Swaps in a minibinder against Bacillus 3-oxoacyl-ACP synthase

Target, 3-oxoacyl-ACP synthase from Bacillus (possibly a single domain): MPEQCAVIREIIKEKNKVTWPILTTEEKELIENMLLCSLLSEEEILITYYEDDYLLTSYMTVVDIDPLNSAVVCTDAFYNRLILKFIDIIDVK

Starting minibinder: EKDFRNPRLKRILRKMLRVFPKLRRSGGGSEEIQIAYRELKRILADDPEDEEELEKIAERVREILLELLREWRNRQ

Predicted complex (target, then binder):
Amino acid sequence: MPEQCAVIREIIKEKNKVTWPILTTEEKELIENMLLCSLLSEEEILITYYEDDYLLTSYMTVVDIDPLNSAVVCTDAFYNRLILKFIDIIDVK
Amino acid sequence: EKDFRNPRLKRILRKMLRVFPKLRRSGGGSEEIQIAYRELKRILADDPEDEEELEKIAERVREILLELLREWRNRQ
């Protein structure tokens, strides 16, 4: 049974390693619209994004947009400055 | 203190004016969008105080910025 348990743990690890989700054009547009709205309204939004191999979720306010680098500049609740690429952002609420 | 829509709307509009050229450089913009941006800049230079007018301007600028963002996305 220990060998079966190890295989099950490896399968679970592989499922937690996230393949890059495929977003539709409509989902990308919604994300971009909400990022712009946060920038303009100065309202906090909940962003889900990739960092390395992990999916993270945090409340952030968008403080700038950098279209040439396809990125946004955000500030979290601790006033840390984060630069997120649009391709790394999966969901915004 | 935070319920003054007029000063917040003006701050938002000034931020929109700062963002507009960034989007234009990265993705360009149709001639109609460029004309609308120029007209918006002219209107805001007159420093309107009418809250209803400022709200209409802010909504139009948001529509223009969303269109520019859509054009930028289509070029990626």

All structures and effects here are model predictions, and none has been checked by experiment.

1. E55R with R70S, both in binder helix 3, scores about level with the starting design, which remains the parent. Position 55 makes no lasting target contact either way. Serine gives up R70's salt bridge to target E29, so that bridge looks dispensable here.

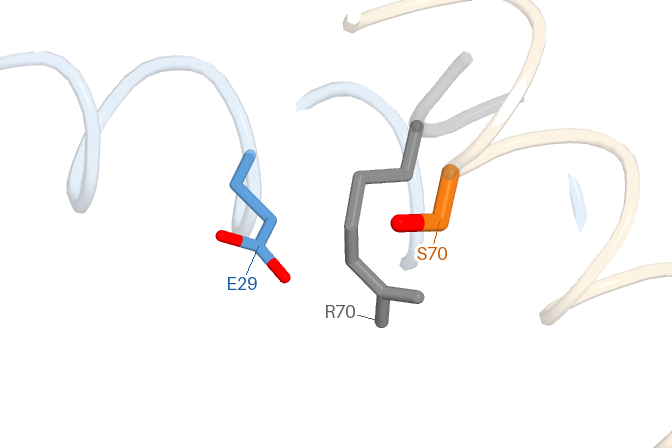
R70S beside target E29, with the old side chain gray, the new one orange and target residues blue. Dashes in these pictures mark polar contacts in a single prediction; the text counts only contacts that most of the models share.

2. V19L in helix 1 plus N74D in helix 3 leaves predicted affinity essentially unchanged, and neither is kept. V19 only grazes target L39 and I65, while the longer leucine rests against I65. Binder K15 loses its packing against target L39, possibly offsetting that gain. Position 74 stays out of contact.

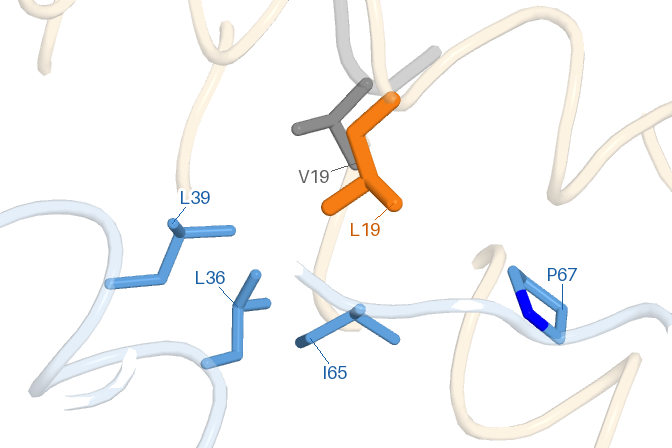
V19L with target L36, L39, I65 and P67.

3. The K15E, L23A, L66R mutant is far less likely to bind, by the model, and cannot be placed reliably. In the parent's helix 1, K15 hydrogen-bonds to the target L39 backbone and pairs with E42, while L23 covers P67. L66, in helix 3, lies against target N33 and L36. Charge repulsion, a shortened side chain and a charge beside target L36 could each contribute.

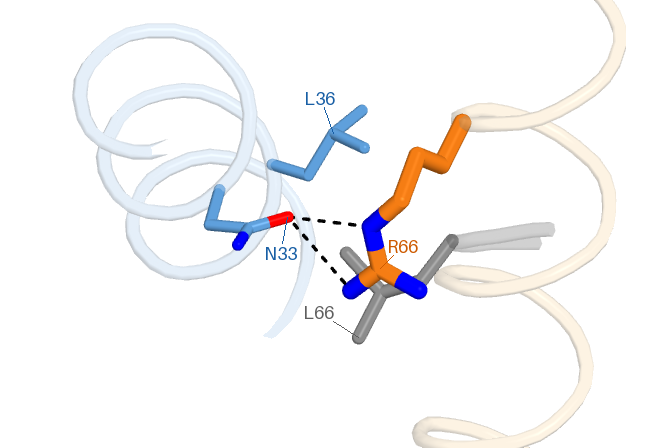
L66R with target N33 and L36.

4. L65V with Q76K scores far below the parent. L65 reaches from helix 3 to target L40, whereas the terminal Q76 just brushes S70. The mutant's placement is uncertain, but valine's shorter reach and lower helix propensity are plausible causes.

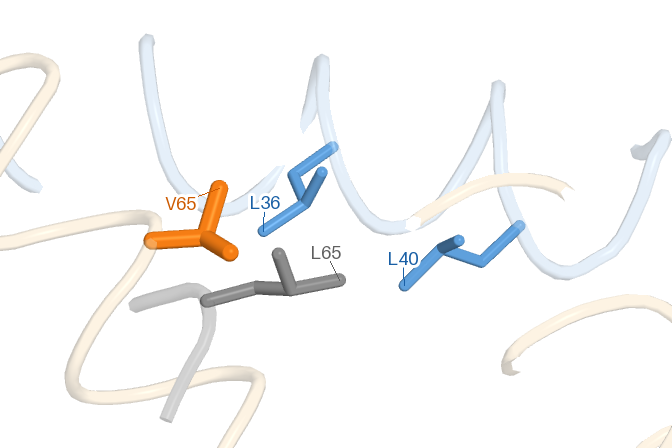
L65V with target L36 and L40.

5. I12F with L69V is predicted to impair binding severely, leaving no dependable complex. I12 in helix 1 normally meets target L40, and L69 in helix 3 meets E32 and L36. Phenylalanine may crowd one site while valine underfills the other.

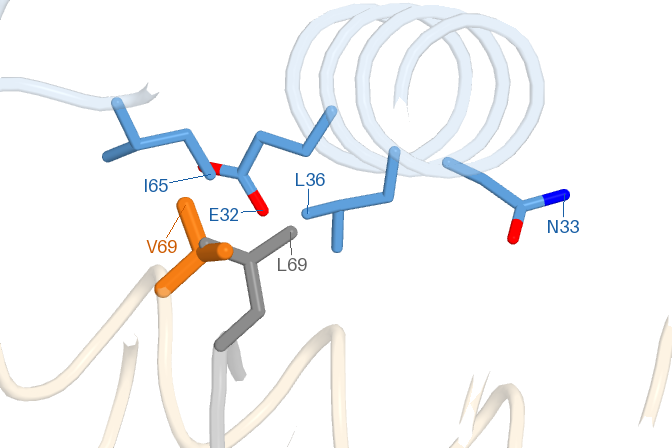
L69V with target E32, N33, L36 and I65.

6. With L23M and R73Q, the modelled interaction gets much weaker, and the binding mode is unresolved. R73, late in helix 3, lies along target E29 and E32 and forms salt bridges that neutral glutamine cannot. Methionine may also fit target P67 less well than leucine.

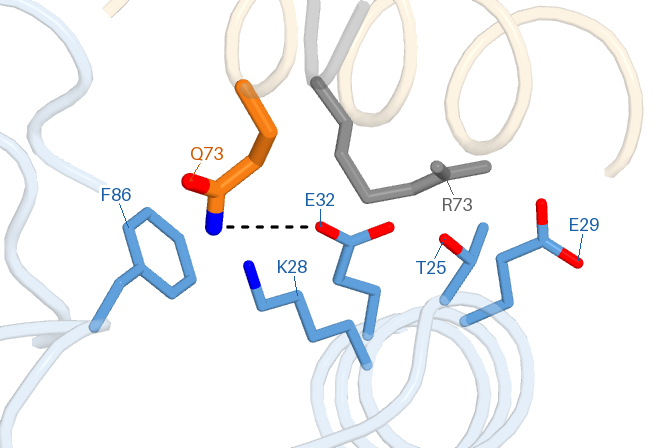
R73Q with target T25, K28, E29, E32 and F86.

7. Predicted affinity decreases for K15N with R73K, again without a trustworthy placement. Asparagine lacks the length and charge that K15 presents to target L39, L40 and E42. Lysine keeps the charge at 73 but lacks arginine's broad hydrogen-bonding head, so either swap could be responsible.

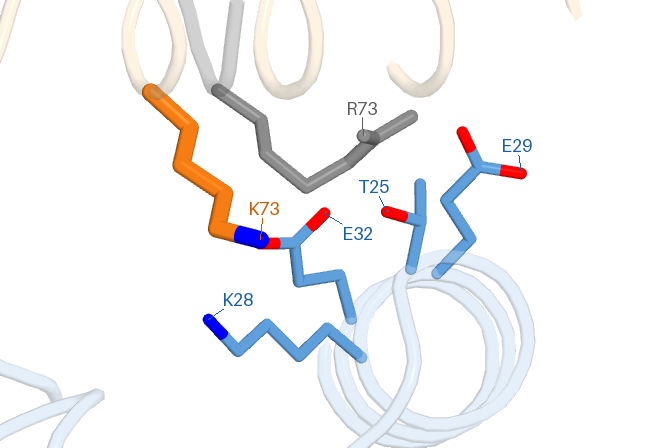
R73K with target T25, K28, E29 and E32.

8. R8S with L23P, both in helix 1, scores far below the parent, and the model cannot settle on a complex. Serine is unlikely to replace R8's hydrogen bond to the target S41 backbone and cannot form its salt bridge to E43. Proline probably distorts the helix where it meets target P67.

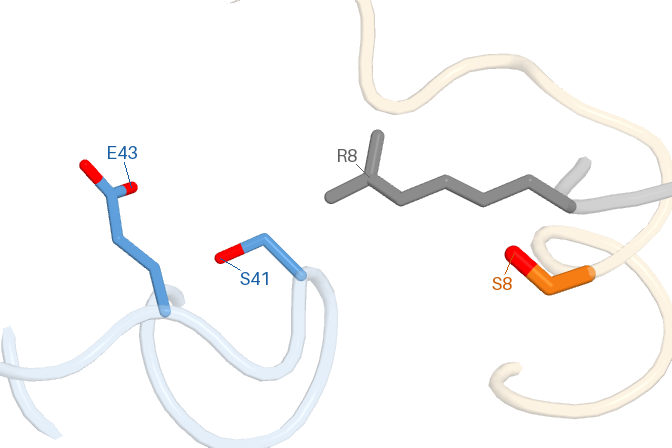
R8S with target S41 and E43.

9. K15R, L23E and L69Y together make binding much less likely, by the model. With the docking uncertain, I can only infer why: glutamate puts a charge against nonpolar target P67, and tyrosine adds bulk beside L36. Arginine preserves the charge facing target E42, though with a different shape.

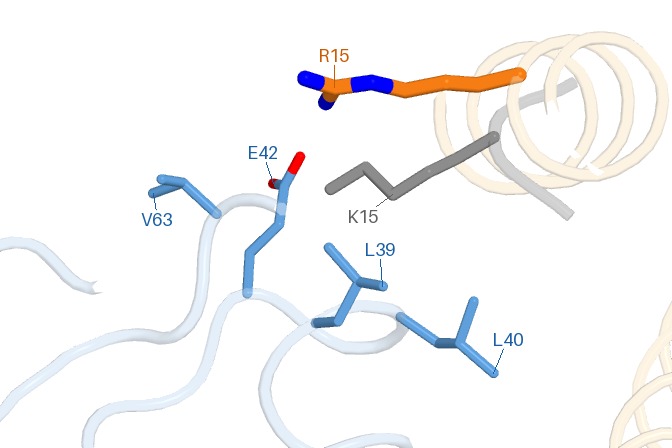
K15R, overlaid on the earlier design's pose, with target L39, L40, E42 and V63.

10. Predicted affinity increases for V19L, E59A and R62K, and this mutant becomes the parent. L19 again settles against target I65. In helix 3, position 59 stays out of contact, but K62 leans on target L40, which R62 did not, while binder L65 loses that contact. V19L brought no gain in mutant 2, hinting that the helix 3 swaps matter, alone or in combination with it.

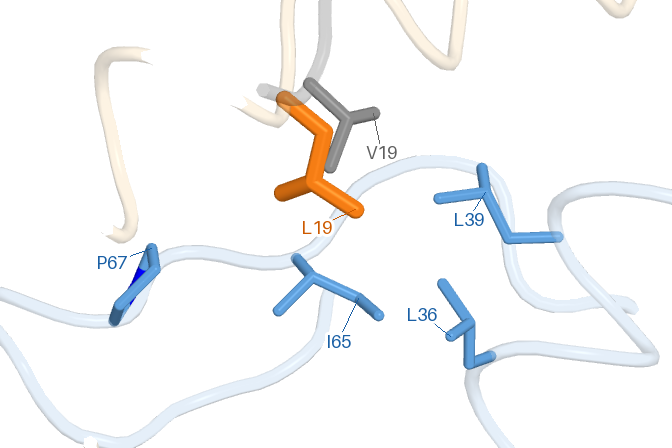
V19L with target L36, L39, I65 and P67.

11. L69I with R73Q is predicted to impair binding heavily, and yields no reliable complex. Glutamine again removes the charge facing target E29 and E32. Isoleucine matches leucine's size, but branches nearer the backbone and may sit poorly against target L36.

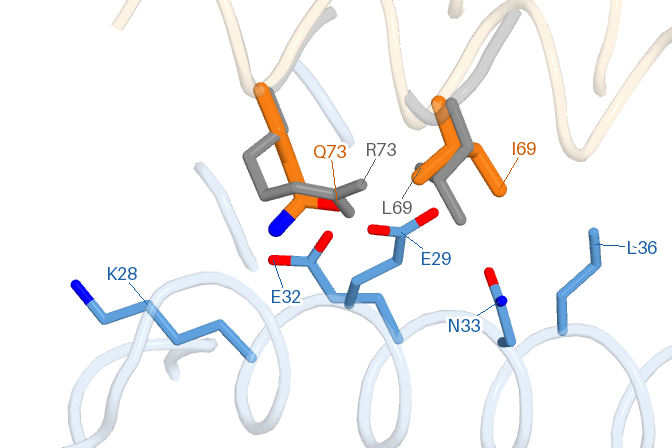
R73Q and L69I, overlaid on the earlier design's pose, with target K28, E29, E32, N33 and L36.

12. The I12M, L69F, R73F mutant scores below the parent, with its position on the target in doubt. Methionine and phenylalanine keep the contacts at target L40 and L36 nonpolar in principle, but change their shape. F73 offers the target's glutamates no charge, so extra hydrophobic bulk seems a poor trade.

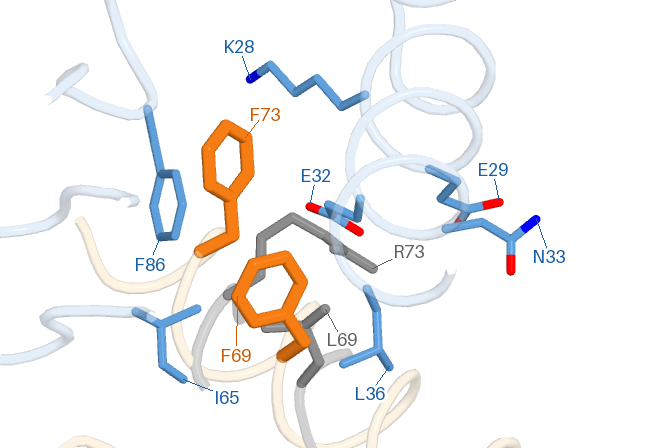
R73F and L69F with target K28, E29, E32, N33, L36, I65 and F86.

13. With G28V and G29S, the modelled interaction gets much stronger, and both swaps carry into the new parent. They sit in the loop after helix 1 and make no lasting target contact before or after. Elsewhere, binder R18 regains a salt bridge to target D64, L19 reaches P67 and K22 meets D66. Binder R8 loses its hydrogen bond to S41, and M16 leaves L40. Replacing flexible glycines may steady the loop and reseat helix 1.

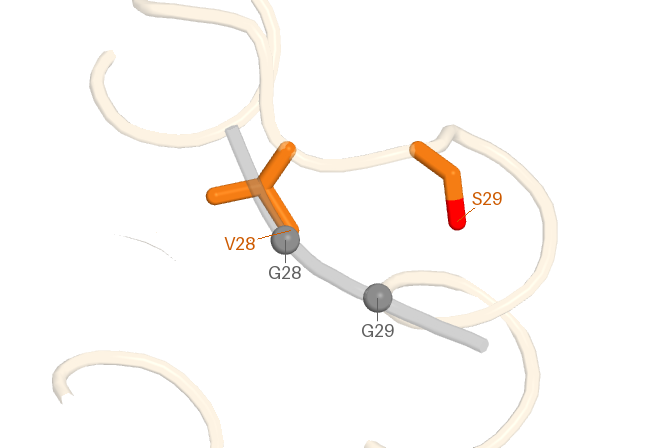
G28V and G29S, with no target residue near enough to show.

14. L9Y with W72V is less likely to bind, by the model. Position 9, in helix 1, contacts the target in neither form. W72, near the end of helix 3, hydrogen-bonds to the target P67 backbone and spans P67, S70 and F86; valine retains only the packing against P67. Binder R18 also loses D64. The missing indole is a likely cause, though L9Y may contribute.

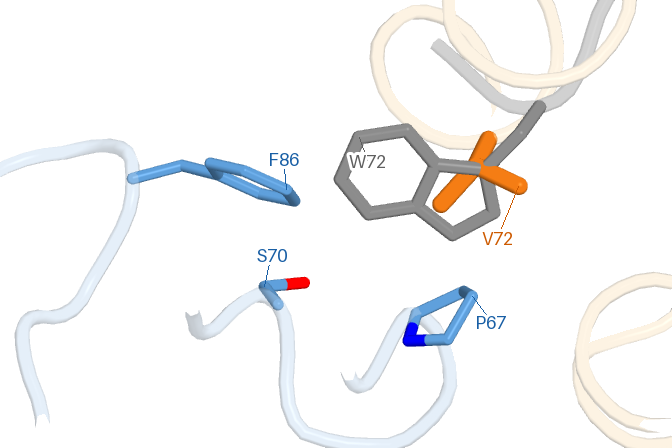
W72V with target P67, S70 and F86.

15. Predicted affinity decreases sharply for L9Y with S26L. Y9 remains out of contact, and leucine at the end of helix 1 touches target P67 and L68 just as serine did. However, binder K22 loses D66 and L68, and R25 loses L68, while M16 returns to L40. The larger residue may prop this helix end away, or Y9 may shift the helix indirectly.

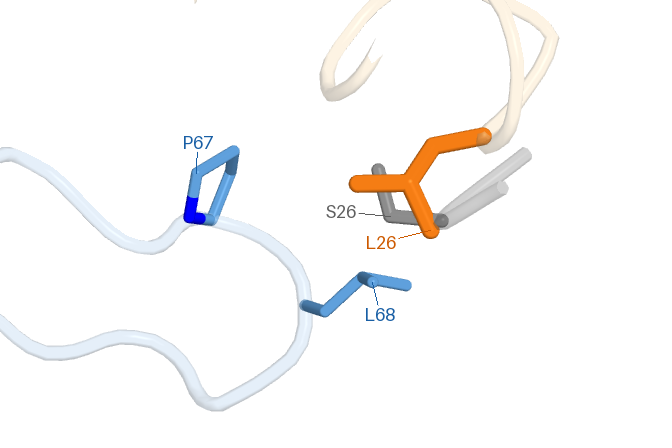
S26L with target P67 and L68.

16. K62R with L65R scores far below the parent and has no credible docking. By now K62 hydrogen-bonds to target N33 and stretches across L36, C37 and L40, while L65 covers L36 and L40. The starting design accommodated R62, so I suspect mainly the charge that R65 brings to this leucine patch.

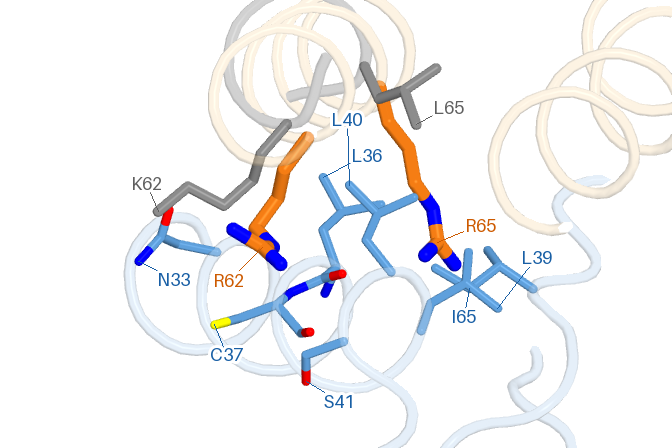
K62R and L65R, overlaid on the earlier design's pose, with target N33, L36, C37, L39, L40, S41 and I65.

17. For R18H, Q34L and L69H, the modelled interaction gets far weaker and its geometry becomes uncertain. R18 in helix 1 hydrogen-bonds to the target V63 backbone and pairs with D64, which a shorter, mostly neutral histidine would struggle to do. H69 brings a polar ring to target L36. Q34, in helix 2, has no lasting target contact to lose.

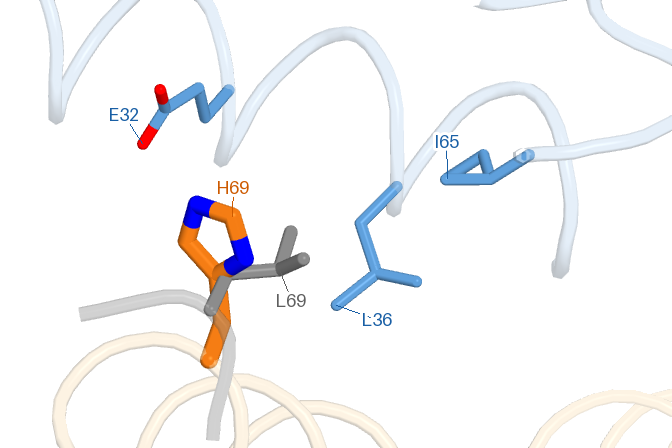
L69H with target E32, L36 and I65.

18. E39I in helix 2 with E55R in helix 3 is predicted to impair binding greatly. Neither position contacts the target before or after, so direct contacts do not explain the result. Helix 1 seems to shift: R8 and M16 recover target S41 and L40, while R18 loses D64 and K22 loses D66 and L68.

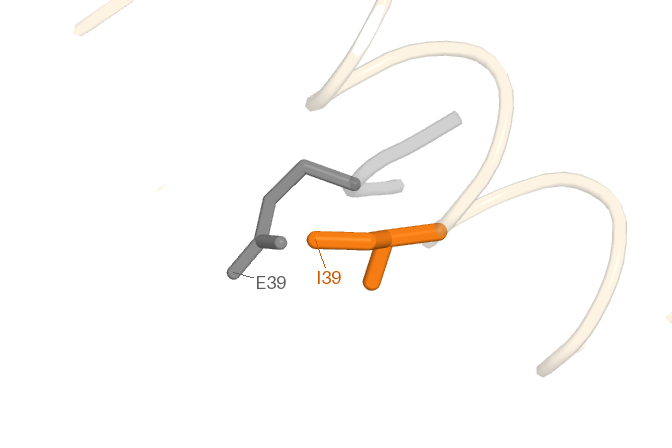
E39I, with the old binder overlaid on the new pose and no target residue near enough to show.

19. L9Y with K41E, the latter in helix 2, is far less likely to bind, by the model. Both sites lack target contacts throughout, yet binder R11 loses its packing against E42, R18 loses D64 and K22 loses D66, as M16 regains L40. The effect is presumably indirect. Every L9Y mutant scores below its parent, though always with another swap present.

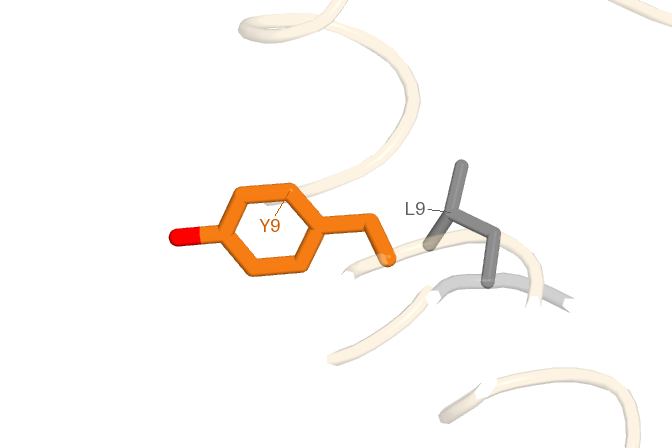
L9Y, with no target residue near enough to show.

The best design is mutant 13, carrying V19L, G28V, G29S, E59A and R62K. It scores far above the start, with a confidently modelled interface.

Final sequence: EKDFRNPRLKRILRKMLRLFPKLRRSGVSSEEIQIAYRELKRILADDPEDEEELEKIAARVKEILLELLREWRNRQ

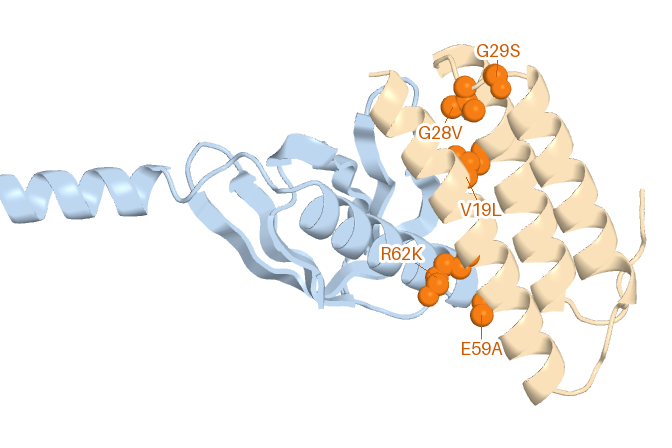
The final complex, with the target pale blue, the binder pale orange and side chains that differ from the start as orange spheres.

For this target, the predictions favor an aliphatic center with positive charges around it. Binder I12, V61, L65, L66, L69 and the stem of K62 cover the target helix around L36 and L40. L19 and L23 cover the I65 and P67 patch, with small S26 beside L68. W72 supplies both a broad ring and a hydrogen bond at P67. Long basic side chains meet the target's acids: R11 and K15 at E42, R18 and K22 at D64, and R73 at E32. R70's bridge to E29 appears more expendable.

The predictions also favor valine and serine over glycine at loop positions 28 and 29, along with a helix 1 that stays seated against target D64 through L68. They argue against charging or reshaping the central leucines, shrinking W72, replacing K15 or R73, and assuming that residues outside the interface are free to change. Since every mutant combines swaps, these single-position preferences remain inferences.